# Side-chain replacements in a minibinder against a nucleotidyltransferase domain

The target is a nucleotidyltransferase domain-containing protein from Cyanobacteriota.

Target sequence: MPSTQPRRKLLTILTPLREYLQQEYQERLDRIILFGSHARDEATDTSDIDVLIVLEDPVNASEELRRTSQFIAQLCLDHNLLISRLFMGRSRFETENSPLLRNIRSDGIVL

Starting binder: SEREEEIARFKYKLKLIKERRRDVEEGKSKQFLGPEDSEDAIKQYDDAIDRFKSLLIENGQTDFVNQ

Predicted complex (target, then binder):
């Protein structure tokens, strides 16, 4: 099926991403959630791969973006795609009632 | 050539990242980002823009990058 080729490409990116994050964060890593158009199966060939990375508190999102930037950049280049990542702490993830988090809770896929 | 096609893809990716950055900056992100998340998104797009610019310069595209 032609639709399996984009899904296989998605898995080839999400698997090394998950392994990298597990190594970097270990027990601090709470969960990784795919969201947005890829989670809803509405993605096009220009759609970002959107991931939420939930860590144990406290979380400084700017620090974690900087820490992961080299790996994400290389993964995007190797596979000719865009990855957008969002970091937040577990307490925010469990308590915030925003359109962003309502959509993630509704459509997100835990990796 | 393969190199020319790869450079064209890099230029296209840079254009796309700049469009995503503008969408967040203008409050048009499809992800419904709040202010703090928008600031973090812009930071990661700016980092990606800088990296693609450096990659294009390494591939002889300084004139394109400096436009």
């Amino acid at each position: 099926m032609p639709s399996t080729q984009p899904r296989r490409k998605l898995l080839t990116i999400l698997t090394p991403l998950r392994e990298y994050l597990q190594q970097e964060y270990q027990e601090r890593l709470d969960r990784i959630i795919l969201f947005g158009s890829h989670a809803r199966d509405e993605a096009t060939d220009t759609s970002d791969i959107d991931v939420l990375i939930v860590l144990e508190d406290p979380v400084n999102a700017s620090e974690e973006l900087r820490r992961t930037s080299q790996f994400i950049a290389q993964l995007c280049l190797d596979h000719n795609l865009l990855i957008s990542r969002l970091f937040m702490g577990r307490s925010r993830f469990e308590t915030e009632n925003s359109p962003l988090l309502r959509n993630i809770r509704s459509d997100g896929i835990v990796l | 050539s393969e190199r020319e096609e790869e450079i064209a893809r890099f230029k296209y990716k840079l254009k796309l990242i700049k469009e995503r950055r503008r969408d967040v900056e203008e409050g048009k992100s499809k992800q419904f980002l709040g202010p703090e998340d928008s600031e973090d998104a812009i930071k990661q797009y700016d980092d990606a823009i800088d990296r693609f610019k450096s990659l294009l310069i390494e591939n002889g595209q300084t004139d394109f990058v400096n436009q």

All structures and binding changes described here are computed predictions, not laboratory observations.

## Trial 1: K13S

K13S is predicted to render the binder far less potent than the starting design, which remains the baseline. In helix 1, K13 lies against target N80 and L81 and hydrogen-bonds to the backbone of N80. Serine is probably too short to fill that space, although the variant has no reliable bound structure to inspect.

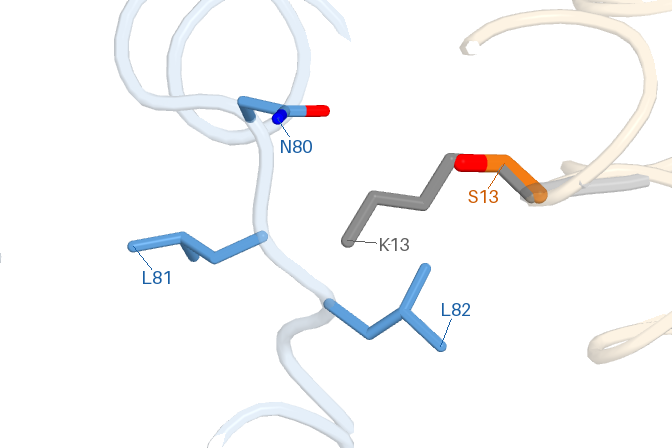
K13S laid onto the baseline pose, with the old side chain gray, the new one orange and target N80, L81 and L82 blue. The close-ups each come from a single predicted structure, whose polar contacts are dashed; the description keeps to bonds found in a majority of the models.

## Trial 2: R9Y and I17M

Due to R9Y and I17M, the predicted interaction is severely undermined. In helix 1, R9 only grazes target N80, while I17 rests on target L82. The variant cannot be placed with confidence, so either replacement could be responsible. Neither is kept.

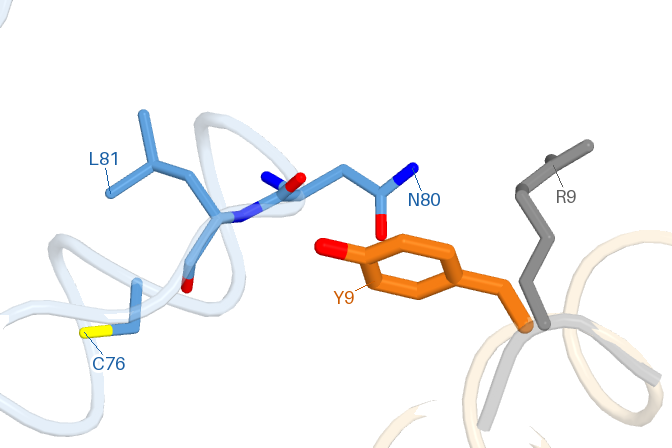
R9Y laid onto the baseline pose beside target C76, N80 and L81.

## Trial 3: K13L

The K13L variant is expected to show stronger binding and becomes the baseline. Leucine gives up lysine's hydrogen bond but still meets target N80 and L81, and adds L77. Given serine's result, this site seems to favor nonpolar bulk.

Elsewhere, binder Y12 gains contact with target N80, and binder Q44 adds a hydrogen bond to target R85. Binder Y45, R51 and L55 lose their links to target D48, A73 and L77, respectively.

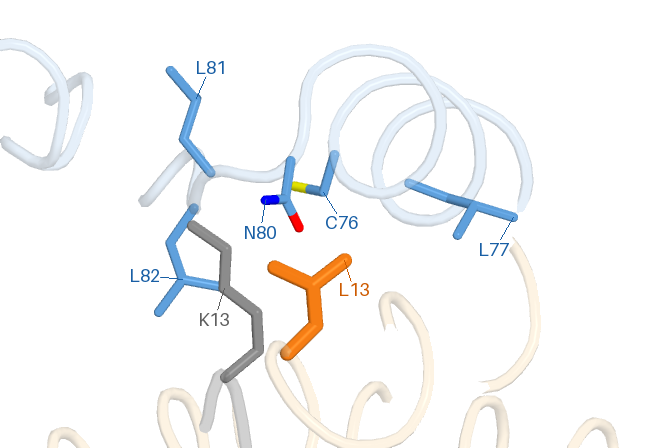
K13L among target C76, L77, N80, L81 and L82.

## Trial 4: F32P

Carrying F32P, the binder is predicted to attach more firmly. The loop phenylalanine merely brushes target P99, L100 and N103, whereas proline settles against P99 and L100. Its compact ring may fit this surface better and may also stiffen the loop. F32P joins K13L in the baseline.

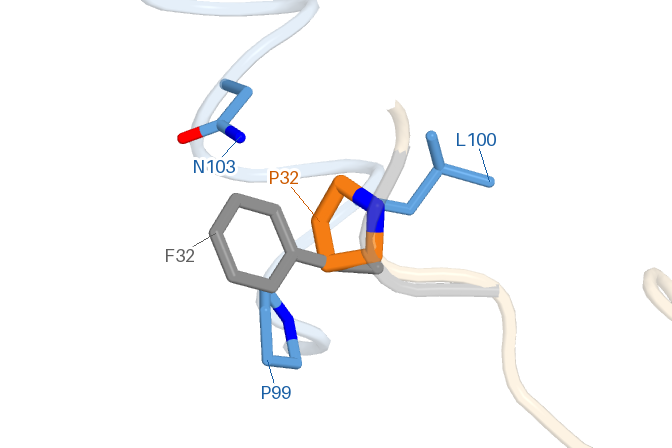
F32P facing target P99, L100 and N103.

## Trial 5: R20Y and R51M

On this prediction, R20Y and R51M would make binding much weaker, so the baseline stands. R20 in helix 1 forms a salt bridge with target D48, while R51 in helix 2 hydrogen-bonds to target S69 and lies along Q70. No dependable complex emerges, and the loss of either polar link could matter.

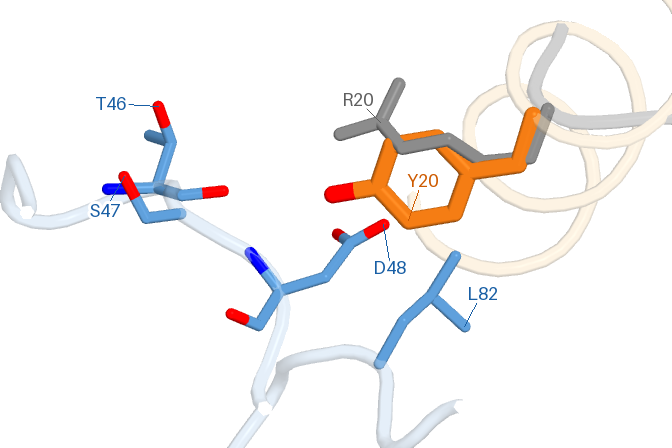
R20Y overlaid on the baseline near target T46, S47, D48 and L82.

## Trial 6: R9Y and L16V

R9Y and L16V are predicted to leave the binder far less potent, and both are dropped. In this baseline, helix 1 sets R9 against target N80 and L16 against target L82. Tyrosine removes a charge and valine shortens a nonpolar side chain, but this trial cannot separate the effects, and the variant's placement is uncertain.

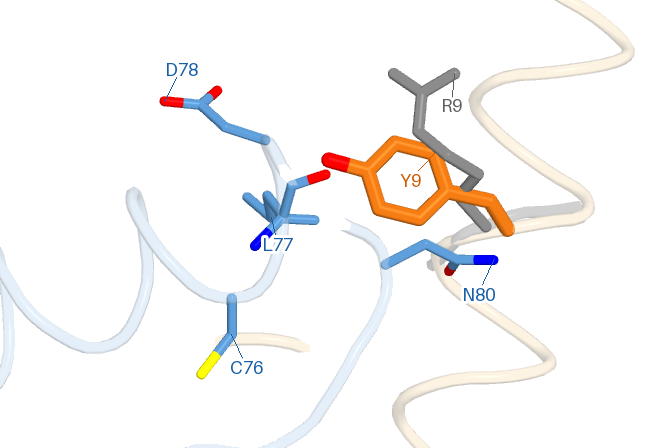
R9Y overlaid on the baseline near target C76, L77, D78 and N80.

## Trial 7: P32D

Due to P32D, the modelled interaction is undermined. Aspartate only skims target P99 and L100, where the loop proline sits closely, and binder Y45 loses a hydrogen bond to target S84. A carboxylate probably suits this nonpolar patch poorly, having no partner there to replace its surrounding water. Proline stays.

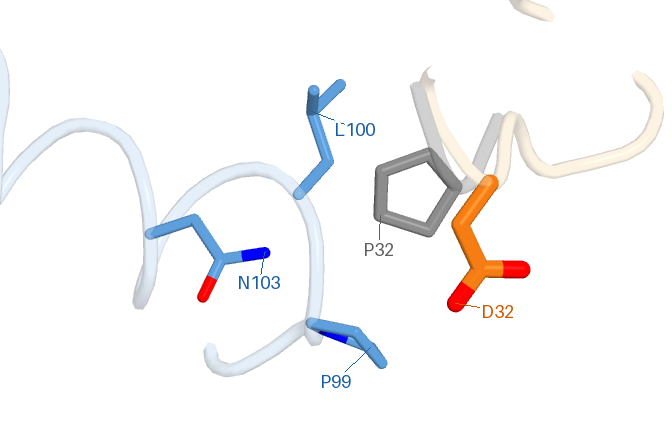
P32D opposite target P99, L100 and N103.

## Trial 8: R20H and L55R

The variant with R20H and L55R is expected to bind far more weakly and is set aside. Histidine, shorter and mostly neutral, is unlikely to preserve the salt bridge from binder R20 to target D48. L55 in helix 2 has only marginal contact with target L77. That makes R20H the likelier cause, though no trustworthy structure confirms it.

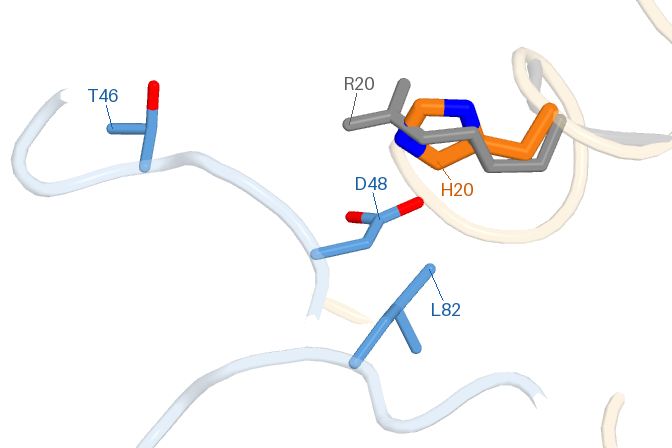
R20H placed on the baseline pose with target T46, D48 and L82.

## Trial 9: R9Q and L16M

Carrying R9Q and L16M, the binder is predicted to attach much less firmly, with no well-defined position on the target. Glutamine stays polar where R9 meets target N80, and methionine stays nonpolar where L16 meets target L82. Broad similarity is apparently insufficient at one or both sites, and the baseline is unchanged.

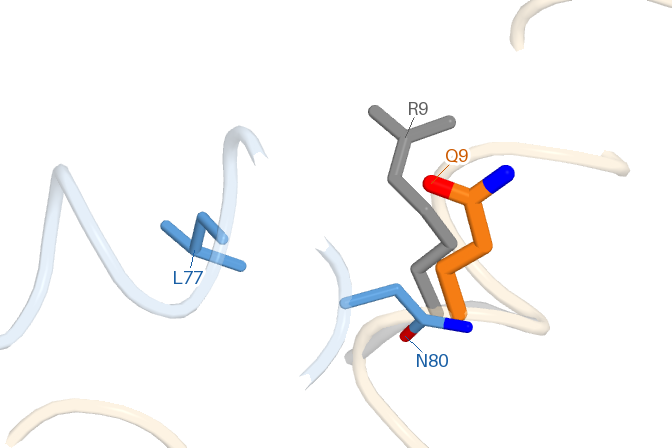
R9Q placed on the baseline pose with target L77 and N80.

## Trial 10: F10Q and K43L

On this prediction, F10Q and K43L would make binding stronger, and both enter the baseline. Position 10 in helix 1 contacts target L77 with either side chain. In helix 2, leucine trades lysine's hydrogen bond to target S62 for packing against S62 and L65. Target L82 also switches partners, from binder L16 to R20. The added nonpolar contact at L65 is a plausible source of the gain, but neither replacement is tested alone.

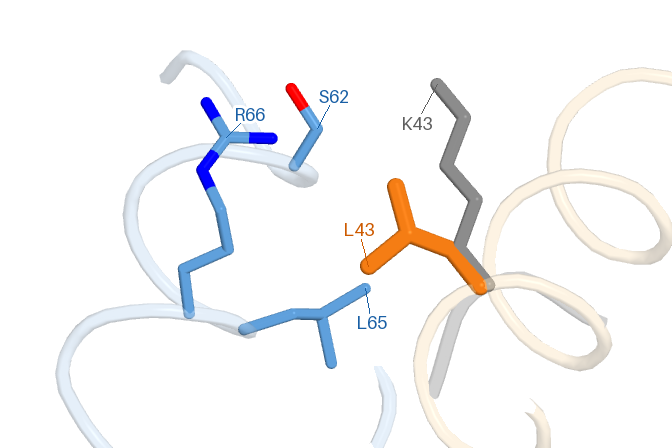
K43L beside target S62, L65 and R66.

## Trial 11: Y45F

Y45F is predicted to leave the binder about as potent as the baseline and is not adopted. Removing the hydroxyl from this helix 2 residue ends its hydrogen bond to target S84, while the ring now leans on target L82. The two effects may roughly cancel.

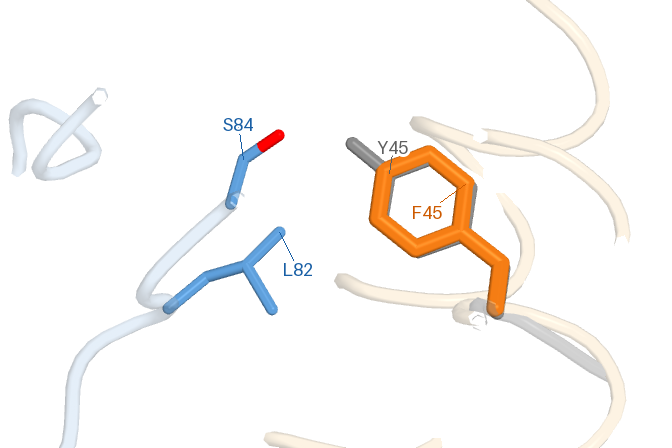
Y45F near target L82 and S84.

## Trial 12: L43I

With L43I, the computed interaction is essentially undisturbed. Isoleucine keeps the contact with target L65 but loses S62, and binder L16 takes over from R20 at target L82. Covering L65 may matter more than how the side chain branches. The baseline retains leucine.

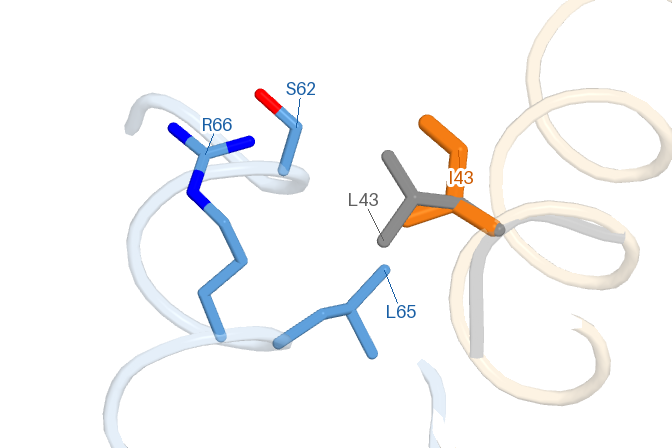
L43I alongside target S62, L65 and R66.

## Trial 13: R9M

The R9M variant is expected to show far weaker binding and cannot be positioned reliably. In the current baseline, binder R9 hydrogen-bonds to the backbone of target L77 and rests against N80. Methionine is also long and flexible, but its side chain has no charge and cannot donate that bond, suggesting that arginine's polar tip matters. R9 stays.

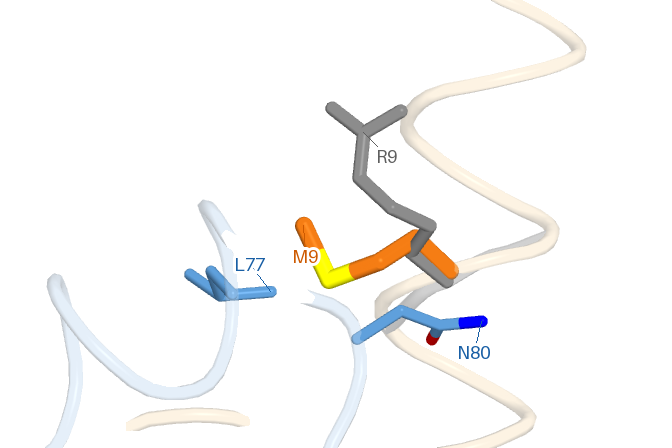
R9M superimposed on the baseline beside target L77 and N80.

## Trial 14: Q31H and Y45L

Carrying Q31H and Y45L, the binder is predicted to attach far less firmly. Loop residue Q31 lies on target F35 and hydrogen-bonds to target D50, whereas histidine bonds to target S84 instead. Leucine at binder position 45 loses tyrosine's bond to S84 and finds no lasting partner. Binder P32 also slips off target P99, although binder L16 regains target L82. These losses may add up, but their shares are unknown. Neither replacement is kept.

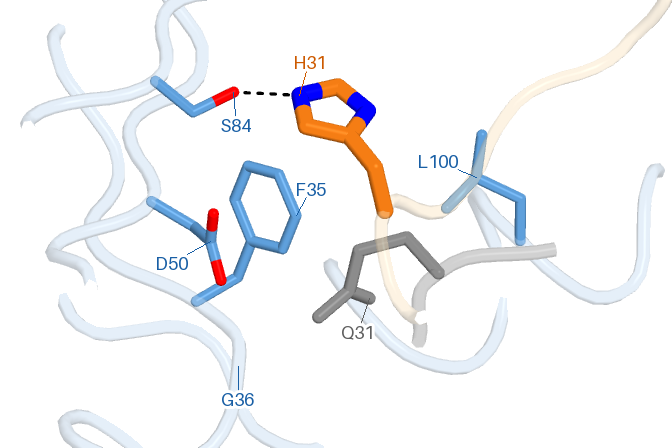
Q31H among target F35, G36, D50, S84 and L100.

## Trial 15: P32Y

On this prediction, P32Y would make binding little different, so proline remains. Tyrosine holds on to target L100 but lets go of P99. The contacts do not explain why it matches proline when the similar phenylalanine fares worse in an earlier baseline.

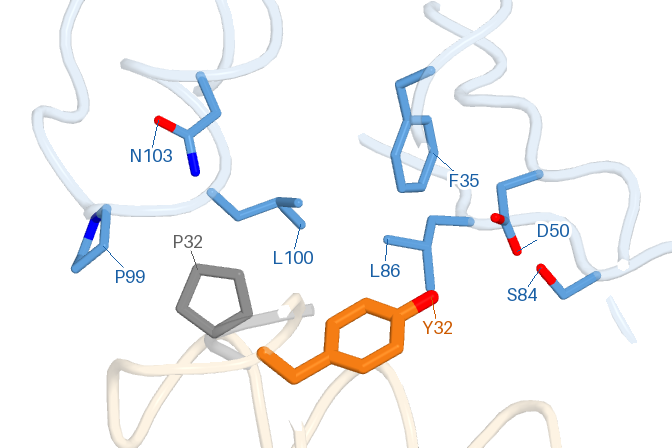
P32Y with surrounding target residues, including F35, P99, L100 and N103.

## Trial 16: R20I

R20I is predicted to render the binder far less potent, and it yields no convincing complex. Binder R20 lies against target D48 and L82 and pairs its charge with D48. Isoleucine offers nonpolar surface but no salt bridge, a shortcoming it probably shares with the tyrosine and histidine tried here. Arginine is retained.

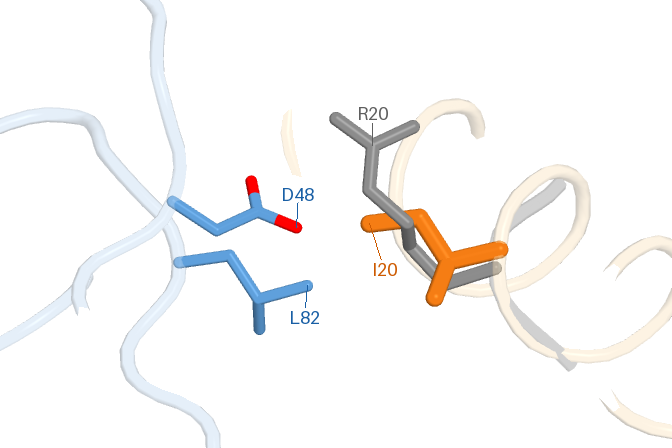
R20I superimposed on the baseline beside target D48 and L82.

## Trial 17: G34I and D47L

With G34I and D47L, the modelled interaction is largely undisturbed, and the baseline holds. Loop residue G34 has no stable target contact, and isoleucine only just reaches target R92 and E96. In helix 2, leucine exchanges D47's hydrogen bond to target S69 for packing against L65, R66 and S69.

Losses elsewhere may offset this, as binder Q44 leaves target L65 and binder Y45 loses its bond to target S84. Binder L16 again replaces R20 at target L82.

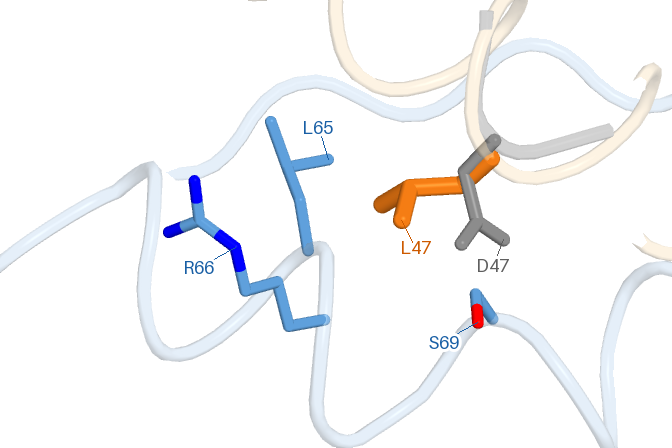
D47L facing target L65, R66 and S69.

## Trial 18: R9Y

The R9Y variant is expected to bind far more weakly and is not kept. Its bound arrangement is unresolved, but a rigid, neutral ring probably cannot reproduce arginine's hold on target N80 and the backbone of L77. R9Y alone could therefore account for the results of trials 2 and 6, leaving the effects of I17M and L16V unknown.

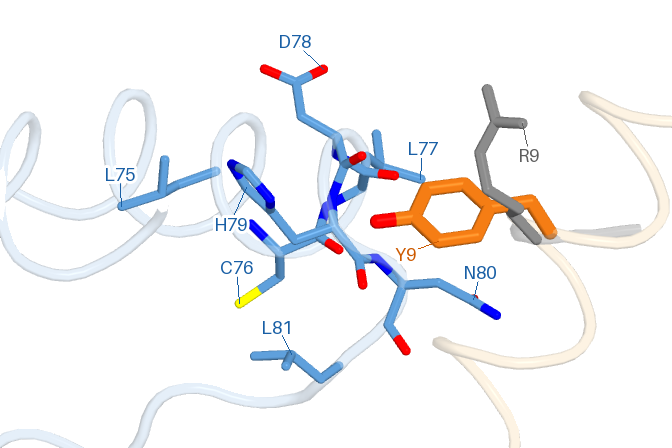
R9Y laid onto the baseline pose along target residues L75 to L81.

## The design with F10Q, K13L, F32P and K43L

The best design overall carries these four replacements and is predicted to bind far better than the start, with a confidently modelled interface.

Final binder: SEREEEIARQKYLLKLIKERRRDVEEGKSKQPLGPEDSEDAILQYDDAIDRFKSLLIENGQTDFVNQ

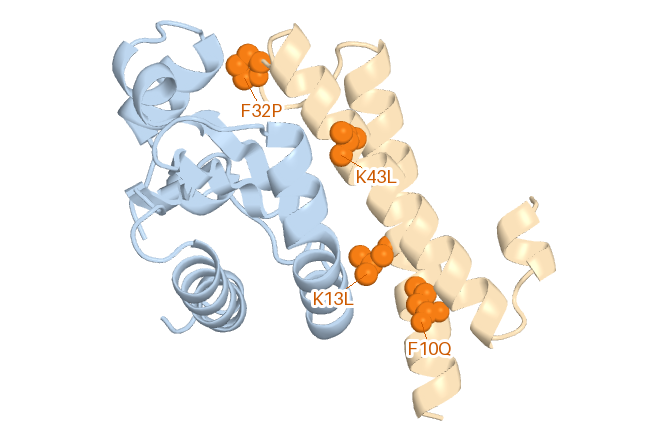
The final complex, with the target pale blue, the binder pale orange and the side chains that differ from the start as orange spheres.

## What this target wants from a binder

In helix 1, the predictions favor arginine at position 9, bonding to the backbone of target L77, and at position 20, pairing with target D48. Every variant lacking either is predicted to bind far more weakly. Between them, position 13 does best with leucine against target C76, L77 and L81, and poorly with a small polar serine.

In the loop, the predictions favor proline at position 32 against target P99 and L100. Tyrosine is tolerated there, but aspartate is best avoided. Keeping Q31 at target F35 and D50 looks prudent, although its replacement is tested only in a pair.

In helix 2, the favored design covers target L65 with leucine at position 43, introduced together with Q10, and isoleucine serves about equally well. Position 45 accepts tyrosine or phenylalanine near target S84 and L82. Overall, the predictions favor fitting nonpolar side chains to the target's leucine-rich patches while preserving the binder's R9 and R20.